# Editing a minibinder against an Arthrobacter mobilis DUF6504 protein

The target was the DUF6504 domain-containing protein from Arthrobacter mobilis.

Target sequence: MTAMMQETTTAALDEPAEIRFGARGEPLAVRWRDRVWPVAGEVQHWFGRRPWWKAGLPGGRGRASLVETEFWRLPVRAAATSPLRTLELCRDPRTEGWRLAKVTDAA

Starting minibinder: SSSDEAEWDAMFIRSMIDQIEEGKSDKDSLLFWYRTFKRHAKGYAIDRLKELIENGSKDEVVDYLSKLLEEIEQ

Co-folded model of the target and the binder:
């Protein structure tokens, strides 16, 4: 259990972002709102299901209401003394880029 | 290397310069950025940057970063 994940301010968002990946496919940094956020800790990577309307896909008729979506959860910092900030990003199927879906600020 | 790599390197360098000019940097914060920058940047320029952060003045760090930025953006 991590108090940081439970006791922080979380905002739901839907904004474009970029991820810099290293040679082994590891995320190194995120660009968001014209700022660079270096990854500062252990990352999480998973695939989840989202309603198609959150993924920005046409649809909503019939049974295919959820789509499989790639996620990263990245602890980042702007500086060594700054609070840890956790960015949750999801794949944007329209652009094949990334969208920042959630920001969690640690106290 | 590729233009994507150059763009990211320029963004890192610009971010470091901006933090120094905004008065929001200290040695530990600059070394934090250096460690990330080092993972994707190349050459002897990285070793000189570390030395300047540890032993130089903020003006010297900004001057060096500005030169790196000019070289990347040419």
């Amino acid at each position: 259990m991590t108090a940081m994940m439970q006791e922080t301010t979380t905002a739901a968002l839907d904004e474009p972002a970029e991820i810099r990946f290293g040679a082994r496919g590891e995320p190194l940094a995120v660009r968001w709102r014209d700022r660079v956020w270096p990854v500062a800790g252990e990352v999480q990577h998973w695939f989840g299901r989202r309603p198609w309307w959150k993924a920005g896909l046409p649809g909503g008729r019939g049974r295919a209401s959820l789509v499989e979506t790639e996620f990263w959860r990245l602890p980042v910092r702007a500086a060594a003394t700054s609070p840890l900030r956790t960015l949750e990003l999801c794949r944007d199927p329209r652009t094949e880029g990334w969208r920042l879906a959630k920001v969690t600020d640690a106290a | 290397s590729s233009s994507d790599e150059a763009e990211w390197d320029a963004m890192f360098i610009r971010s470091m310069i901006d933090q120094i000019e905004e008065g929001k940097s200290d040695k530990d914060s600059l070394l934090f950025w250096y460690r990330t920058f080092k993972r994707h940047a190349k050459g002897y320029a990285i070793d000189r940057l570390k030395e300047l952060i540890e032993n130089g003045s903020k003006d010297e760090v900004v001057d060096y970063l500005s030169k790196l930025l000019e070289e990347i953006e040419q």

All structures and binding effects described here were computed, and none was measured.

## Round 1: F32E

Against the target, the F32E variant was predicted to perform far worse than the starting sequence, which remained the parent sequence. Phe32, in the binder's second helix, had rested against target Pro38, Ala40, Arg77, Ala79 and Ala80. With glutamate there, the binder could not be placed reliably. Despite the arginine, this patch is mostly nonpolar, and it probably offered little to repay a carboxylate for shedding its water.

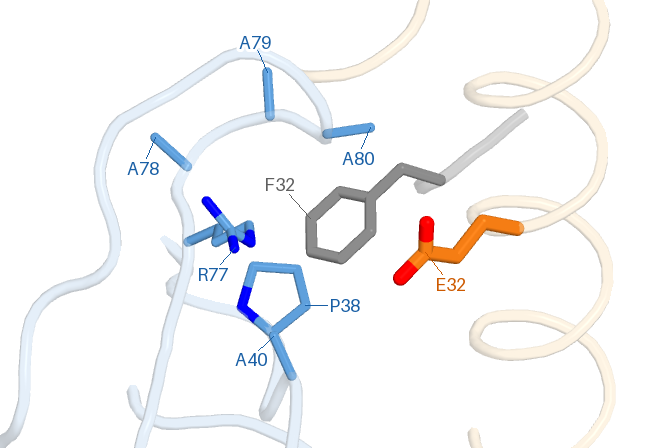
F32E beside target Pro38, Ala40 and Arg77 to Ala80, with the old side chain gray, the new one orange and target residues blue. These views use one predicted model apiece and draw its polar contacts as dashes; the discussion ignores those that don't recur across predictions.

## Round 2: I13V+H40I

The affinity of I13V+H40I was estimated to be far higher than that of the parent sequence, and both edits were carried forward. Binder position 13, in helix 1, had no lasting contact with the target as either residue. In helix 2, Ile40 lay against target Arg20 and Leu28, just as His40 had. A branched hydrocarbon may suit the leucine and the aliphatic stem of the arginine better than a polar imidazole does, but neither edit was tested alone, so the gain belonged to the pair.

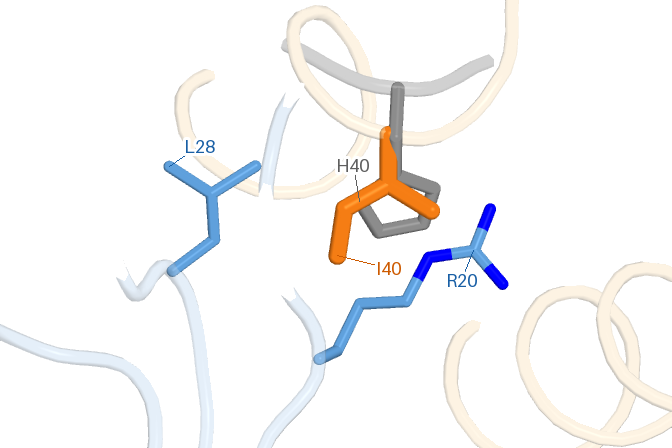
H40I with target Arg20 and Leu28.

## Round 3: W8E

Given W8E, the variant was expected to fall far short of the parent sequence in binding, and it was dropped. The binder's Trp8 had spread from helix 1 across target strand residues Glu18, Arg20, Ala29, Val30, Arg31 and Val36. The glutamate variant gave no trustworthy complex. A small, charged side chain presumably could not replace the broad indole face, even with arginines nearby.

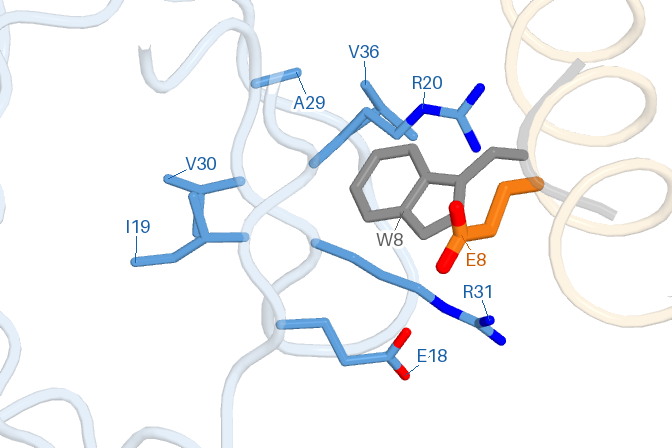
W8E, laid onto the earlier design's pose, with target Glu18 to Arg20, Ala29 to Arg31 and Val36.

## Round 4: E7R

The binder was altered by E7R, and its predicted grip tightened, making this the new parent sequence. Glu7 in helix 1 had formed a salt bridge with target Arg31. Arg7 paired with target Glu18 instead, while binder Phe12 gained contact with target Pro38. The new pairing and packing apparently outweighed the cost of putting a positive charge near Arg31.

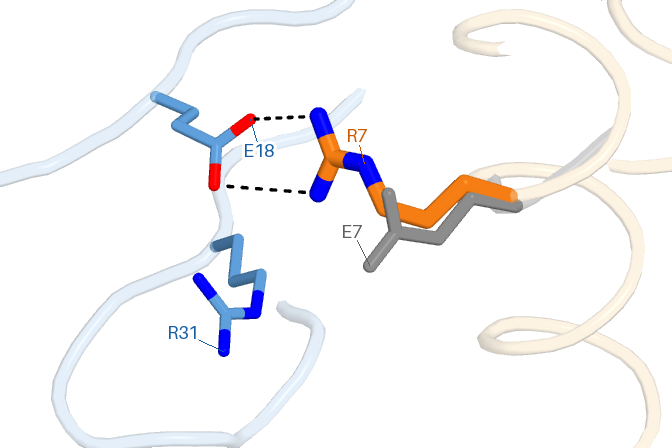
E7R with target Glu18 and Arg31.

## Round 5: R7G+F12L

As for R7G+F12L, the variant was modelled as binding more loosely than the parent sequence and was set aside. Binder Gly7 lost the bridge to target Glu18 and only grazed Arg31. Binder Phe12 had reached target Ala29, Val36 and Pro38, whereas leucine reached Val36 alone. In helix 2, Ser29 let go of target Ala79 and Ala80, and Phe32 of target Pro38.

New salt bridges from binder Asp4 and Asp9 to target Arg31 and Arg20, respectively, did not make up the difference, nor did binder Met11 meeting target Asp34. The lost bridge, thinner packing and glycine's poor helix propensity were all plausible causes, and the two edits could not be separated.

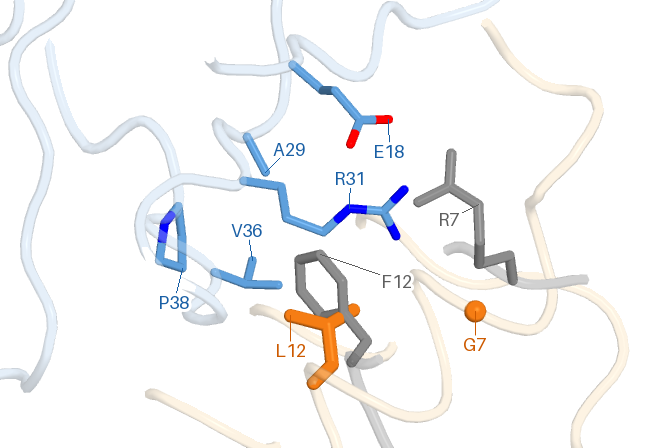
R7G+F12L with target Glu18, Ala29, Arg31, Val36 and Pro38.

## Round 6: D28E

Next came D28E, which tended to leave predicted binding alone and was not kept. Asp28 in binder helix 2 had just brushed target Ala80, and the longer glutamate settled against it. Laying a charged side chain beside so small a residue probably buried too little surface to help.

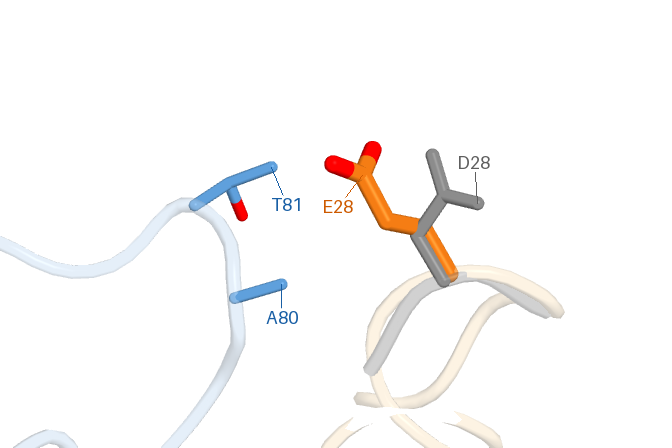
D28E with target Ala80 and Thr81.

## Round 7: S29N

The S29N variant performed better than the parent sequence in the predictions and took its place. Ser29 in binder helix 2 had touched target Ala79 and hydrogen-bonded to the backbone of Ala80. Asparagine preserved both interactions and also packed against Ala80, suggesting that the larger amide fitted this loop more fully. The gain came even though binder Phe12 lost target Ala29 and binder Trp33 lost its hydrogen bond to the target's Ala78 backbone.

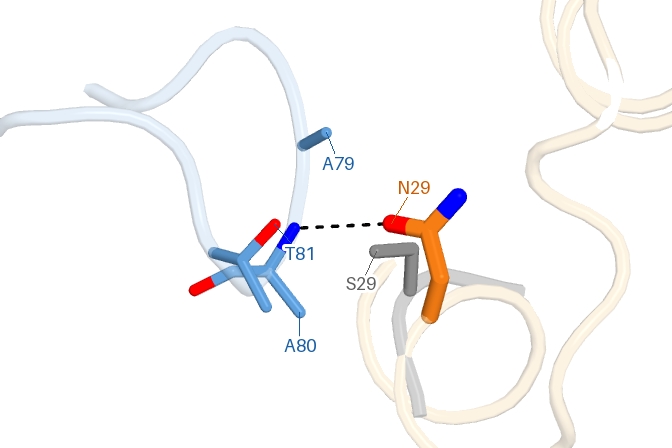
S29N with target Ala79, Ala80 and Thr81.

## Round 8: F32Y

The estimated affinity of F32Y was close to that of the parent sequence, so phenylalanine stayed. Binder Tyr32 retained the ring's packing partners and added hydrogen bonds to the target backbone at Pro38 and Arg77. Those bonds may only have repaid the hydroxyl's lost hydration, leaving the ring to do the work.

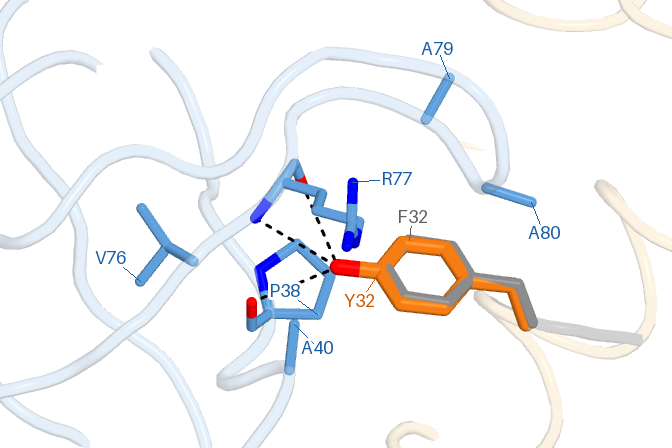
F32Y with target Pro38, Ala40, Val76, Arg77, Ala79 and Ala80.

## Round 9: G43E

With G43E, the variant was expected to bind far less well than the parent sequence, and it was discarded. Neither residue at this binder loop position engaged the target consistently. Elsewhere, binder Asn29 lost its packing against target Ala80, while binder Phe12 and Trp33 regained target Ala29 and Ala78, respectively. These shifts did not explain so large a loss. The loop may need backbone angles that glycine adopts easily and glutamate does not.

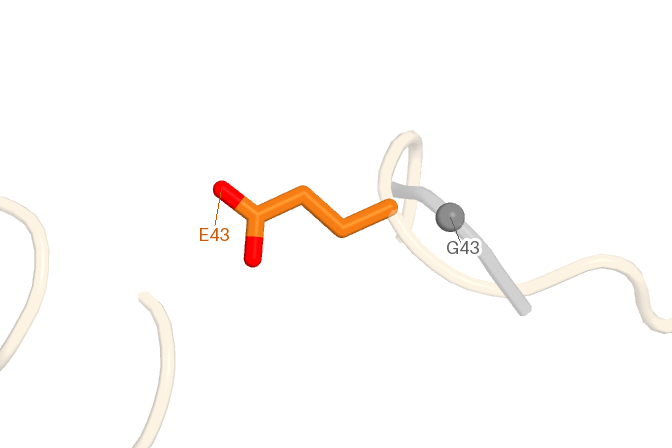
G43E, with no target residue near enough to be drawn.

## Round 10: W8Y+R39V

Altering the binder by W8Y+R39V greatly loosened its computed grip, and the parent sequence stood. Binder Trp8 had covered the target's strands, while Arg39 in helix 2 had bridged to target Glu26 and leaned on Leu28. The variant had no dependable bound arrangement from which to read new contacts. A need for the full indole would fit both this result and W8E, though removing the arginine may also have contributed.

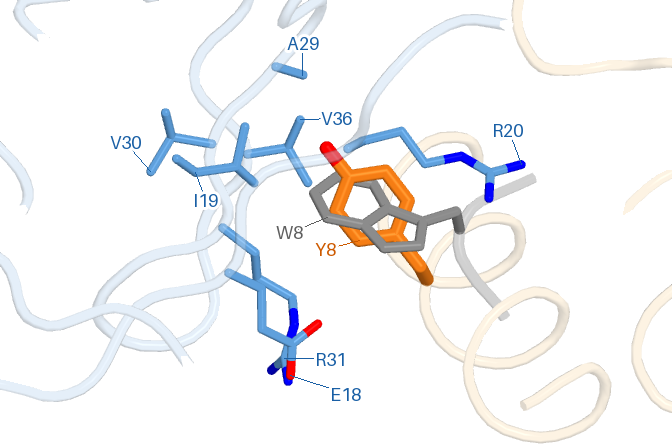
W8Y with target Glu18 to Arg20, Ala29 to Arg31 and Val36.

## Round 11: K67R

In the case of K67R, the binder was predicted to hold the target much as the parent sequence did, and the edit was left behind. Position 67, in binder helix 4, kept its positive charge and had no persistent target contact before or after. Binder Phe12 recovered target Ala29 without evident benefit.

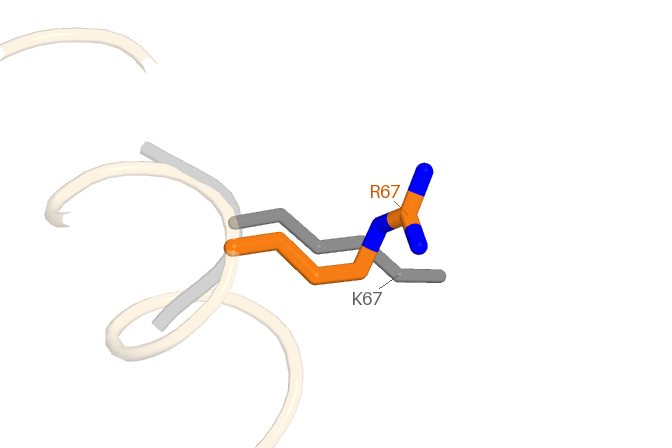
K67R, with no target residue in drawing range.

## Round 12: S57T

Then came S57T, which tended to leave computed binding where it was and was not adopted. Neither serine nor threonine in this binder loop made regular contact with the target, so the extra methyl presumably had nothing to add.

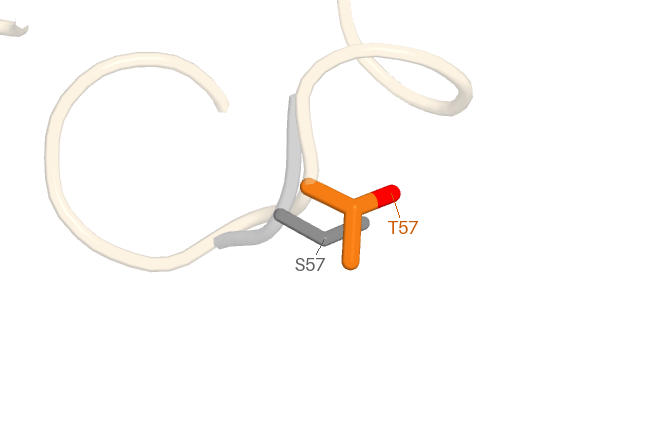
S57T, with no target residue close enough to show.

## Round 13: T36V

Against the target, T36V was predicted to perform on par with the parent sequence, which was retained. Both Thr36 and its valine replacement in binder helix 2 sat against target Leu28 and Pro38. The two side chains are nearly the same shape, and that seemed to matter more here than the choice of hydroxyl or methyl.

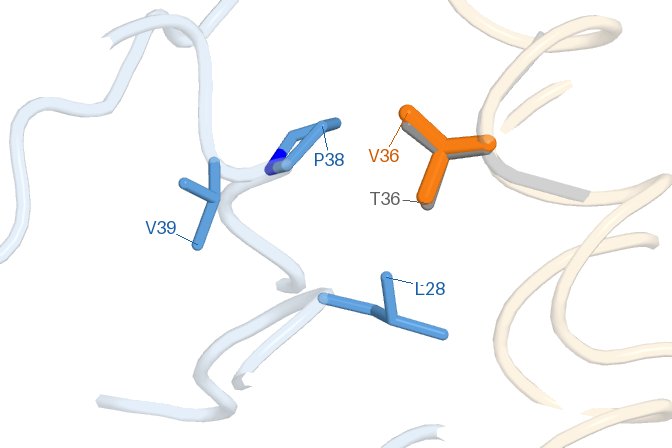
T36V with target Leu28, Pro38 and Val39.

## Round 14: F32Y+R39H

The affinity of F32Y+R39H was estimated to be near that of the parent sequence, and neither edit was kept. Binder Tyr32 again hydrogen-bonded to the backbone of target Pro38 and Arg77. Binder His39 stayed against target Leu28 but lacked arginine's bridge to Glu26, and the binder's Ile40 backbone lost a hydrogen bond to target Arg20. Since F32Y alone had been neutral, the bridge looked dispensable, although tyrosine could have masked a small cost.

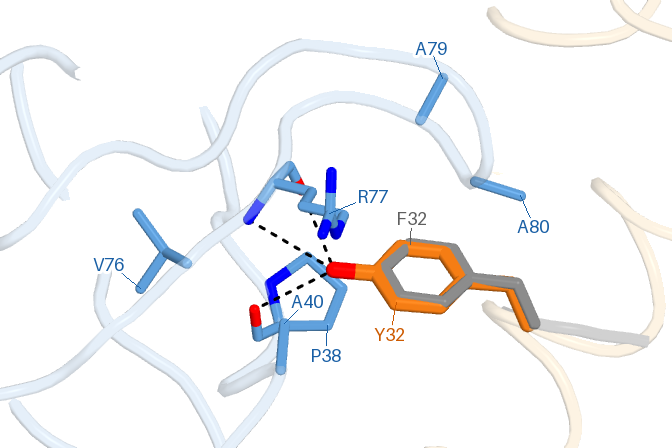
F32Y among target Pro38, Ala40, Val76, Arg77, Ala79 and Ala80.

## Round 15: L31K

Given L31K, the variant was expected to roughly equal the parent sequence in binding, and leucine stayed. Although it neighbours Phe32 in binder helix 2, position 31 formed no stable target contact with either side chain. The lysine's charge could probably reach solvent.

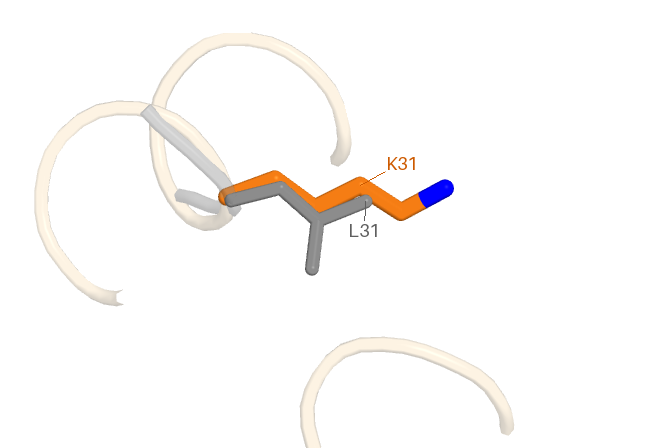
L31K, with no target residue near enough to appear.

## Round 16: D28E+T36V

The binder was altered by D28E+T36V, which loosened its predicted grip relative to the parent sequence, and the pair was rejected. As in the single variants, binder Glu28 lay more fully against target Ala80 than aspartate had, and binder Val36 kept threonine's partners, target Leu28 and Pro38. This time, however, binder Asn29 lost its packing against Ala80, while binder Phe12 regained target Ala29 and binder Trp33 its bond to the target's Ala78 backbone.

Each edit had been neutral alone, but D28E had been tested beside Ser29. Glu28 may have competed with Asn29 for the same alanine, though a contribution from T36V could not be excluded.

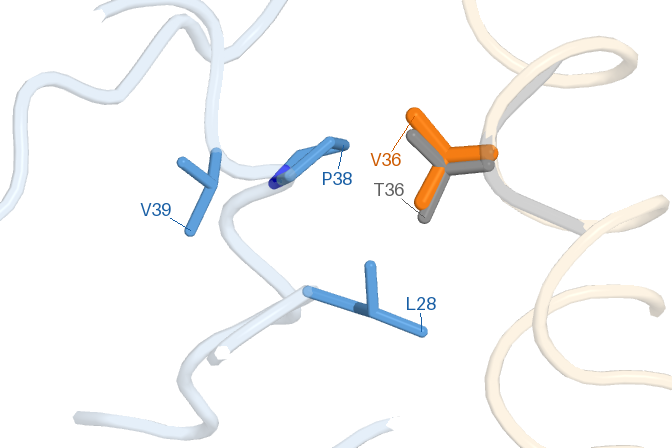
T36V beside target Leu28, Pro38 and Val39.

## The design carrying E7R+I13V+S29N+H40I

The best design overall came from round 7. It was predicted to bind far better than the starting sequence, with a confidently modelled interface.

Final sequence: SSSDEARWDAMFVRSMIDQIEEGKSDKDNLLFWYRTFKRIAKGYAIDRLKELIENGSKDEVVDYLSKLLEEIEQ

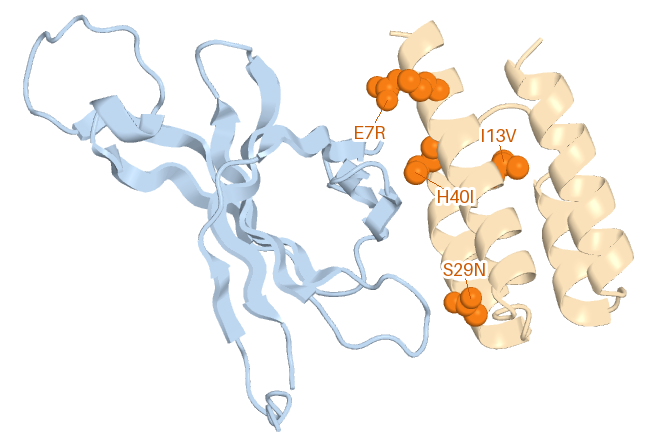
The whole final complex, with the target pale blue, the binder pale orange and side chains that differ from the start as orange spheres.

## What this target wanted from a binder

The predictions favored two aromatic anchors on the binder: tryptophan at position 8 over the target's strands, and phenylalanine or tyrosine at 32 against target Pro38 and the alanine-rich loop. Binder Met11, Phe12 and Trp33 supplied further packing around target Arg31, Val36 and Pro38.

Around these anchors, the predictions preferred arginine at binder position 7, facing target Glu18, and asparagine at 29, against target Ala79 and Ala80. Isoleucine at binder position 40, beside target Arg20 and Leu28, was favored together with valine at 13. Binder position 36 accepted threonine or valine, and 39 accepted histidine in place of arginine, at least alongside Tyr32. Extra hydrogen bonds did not guarantee a gain.

The predictions argued most strongly against glutamate at either anchor or in place of the binder's loop Gly43, and against W8Y+R39V. They also disfavored trimming helix 1 side chains with R7G+F12L, and combining D28E+T36V once Asn29 was in place.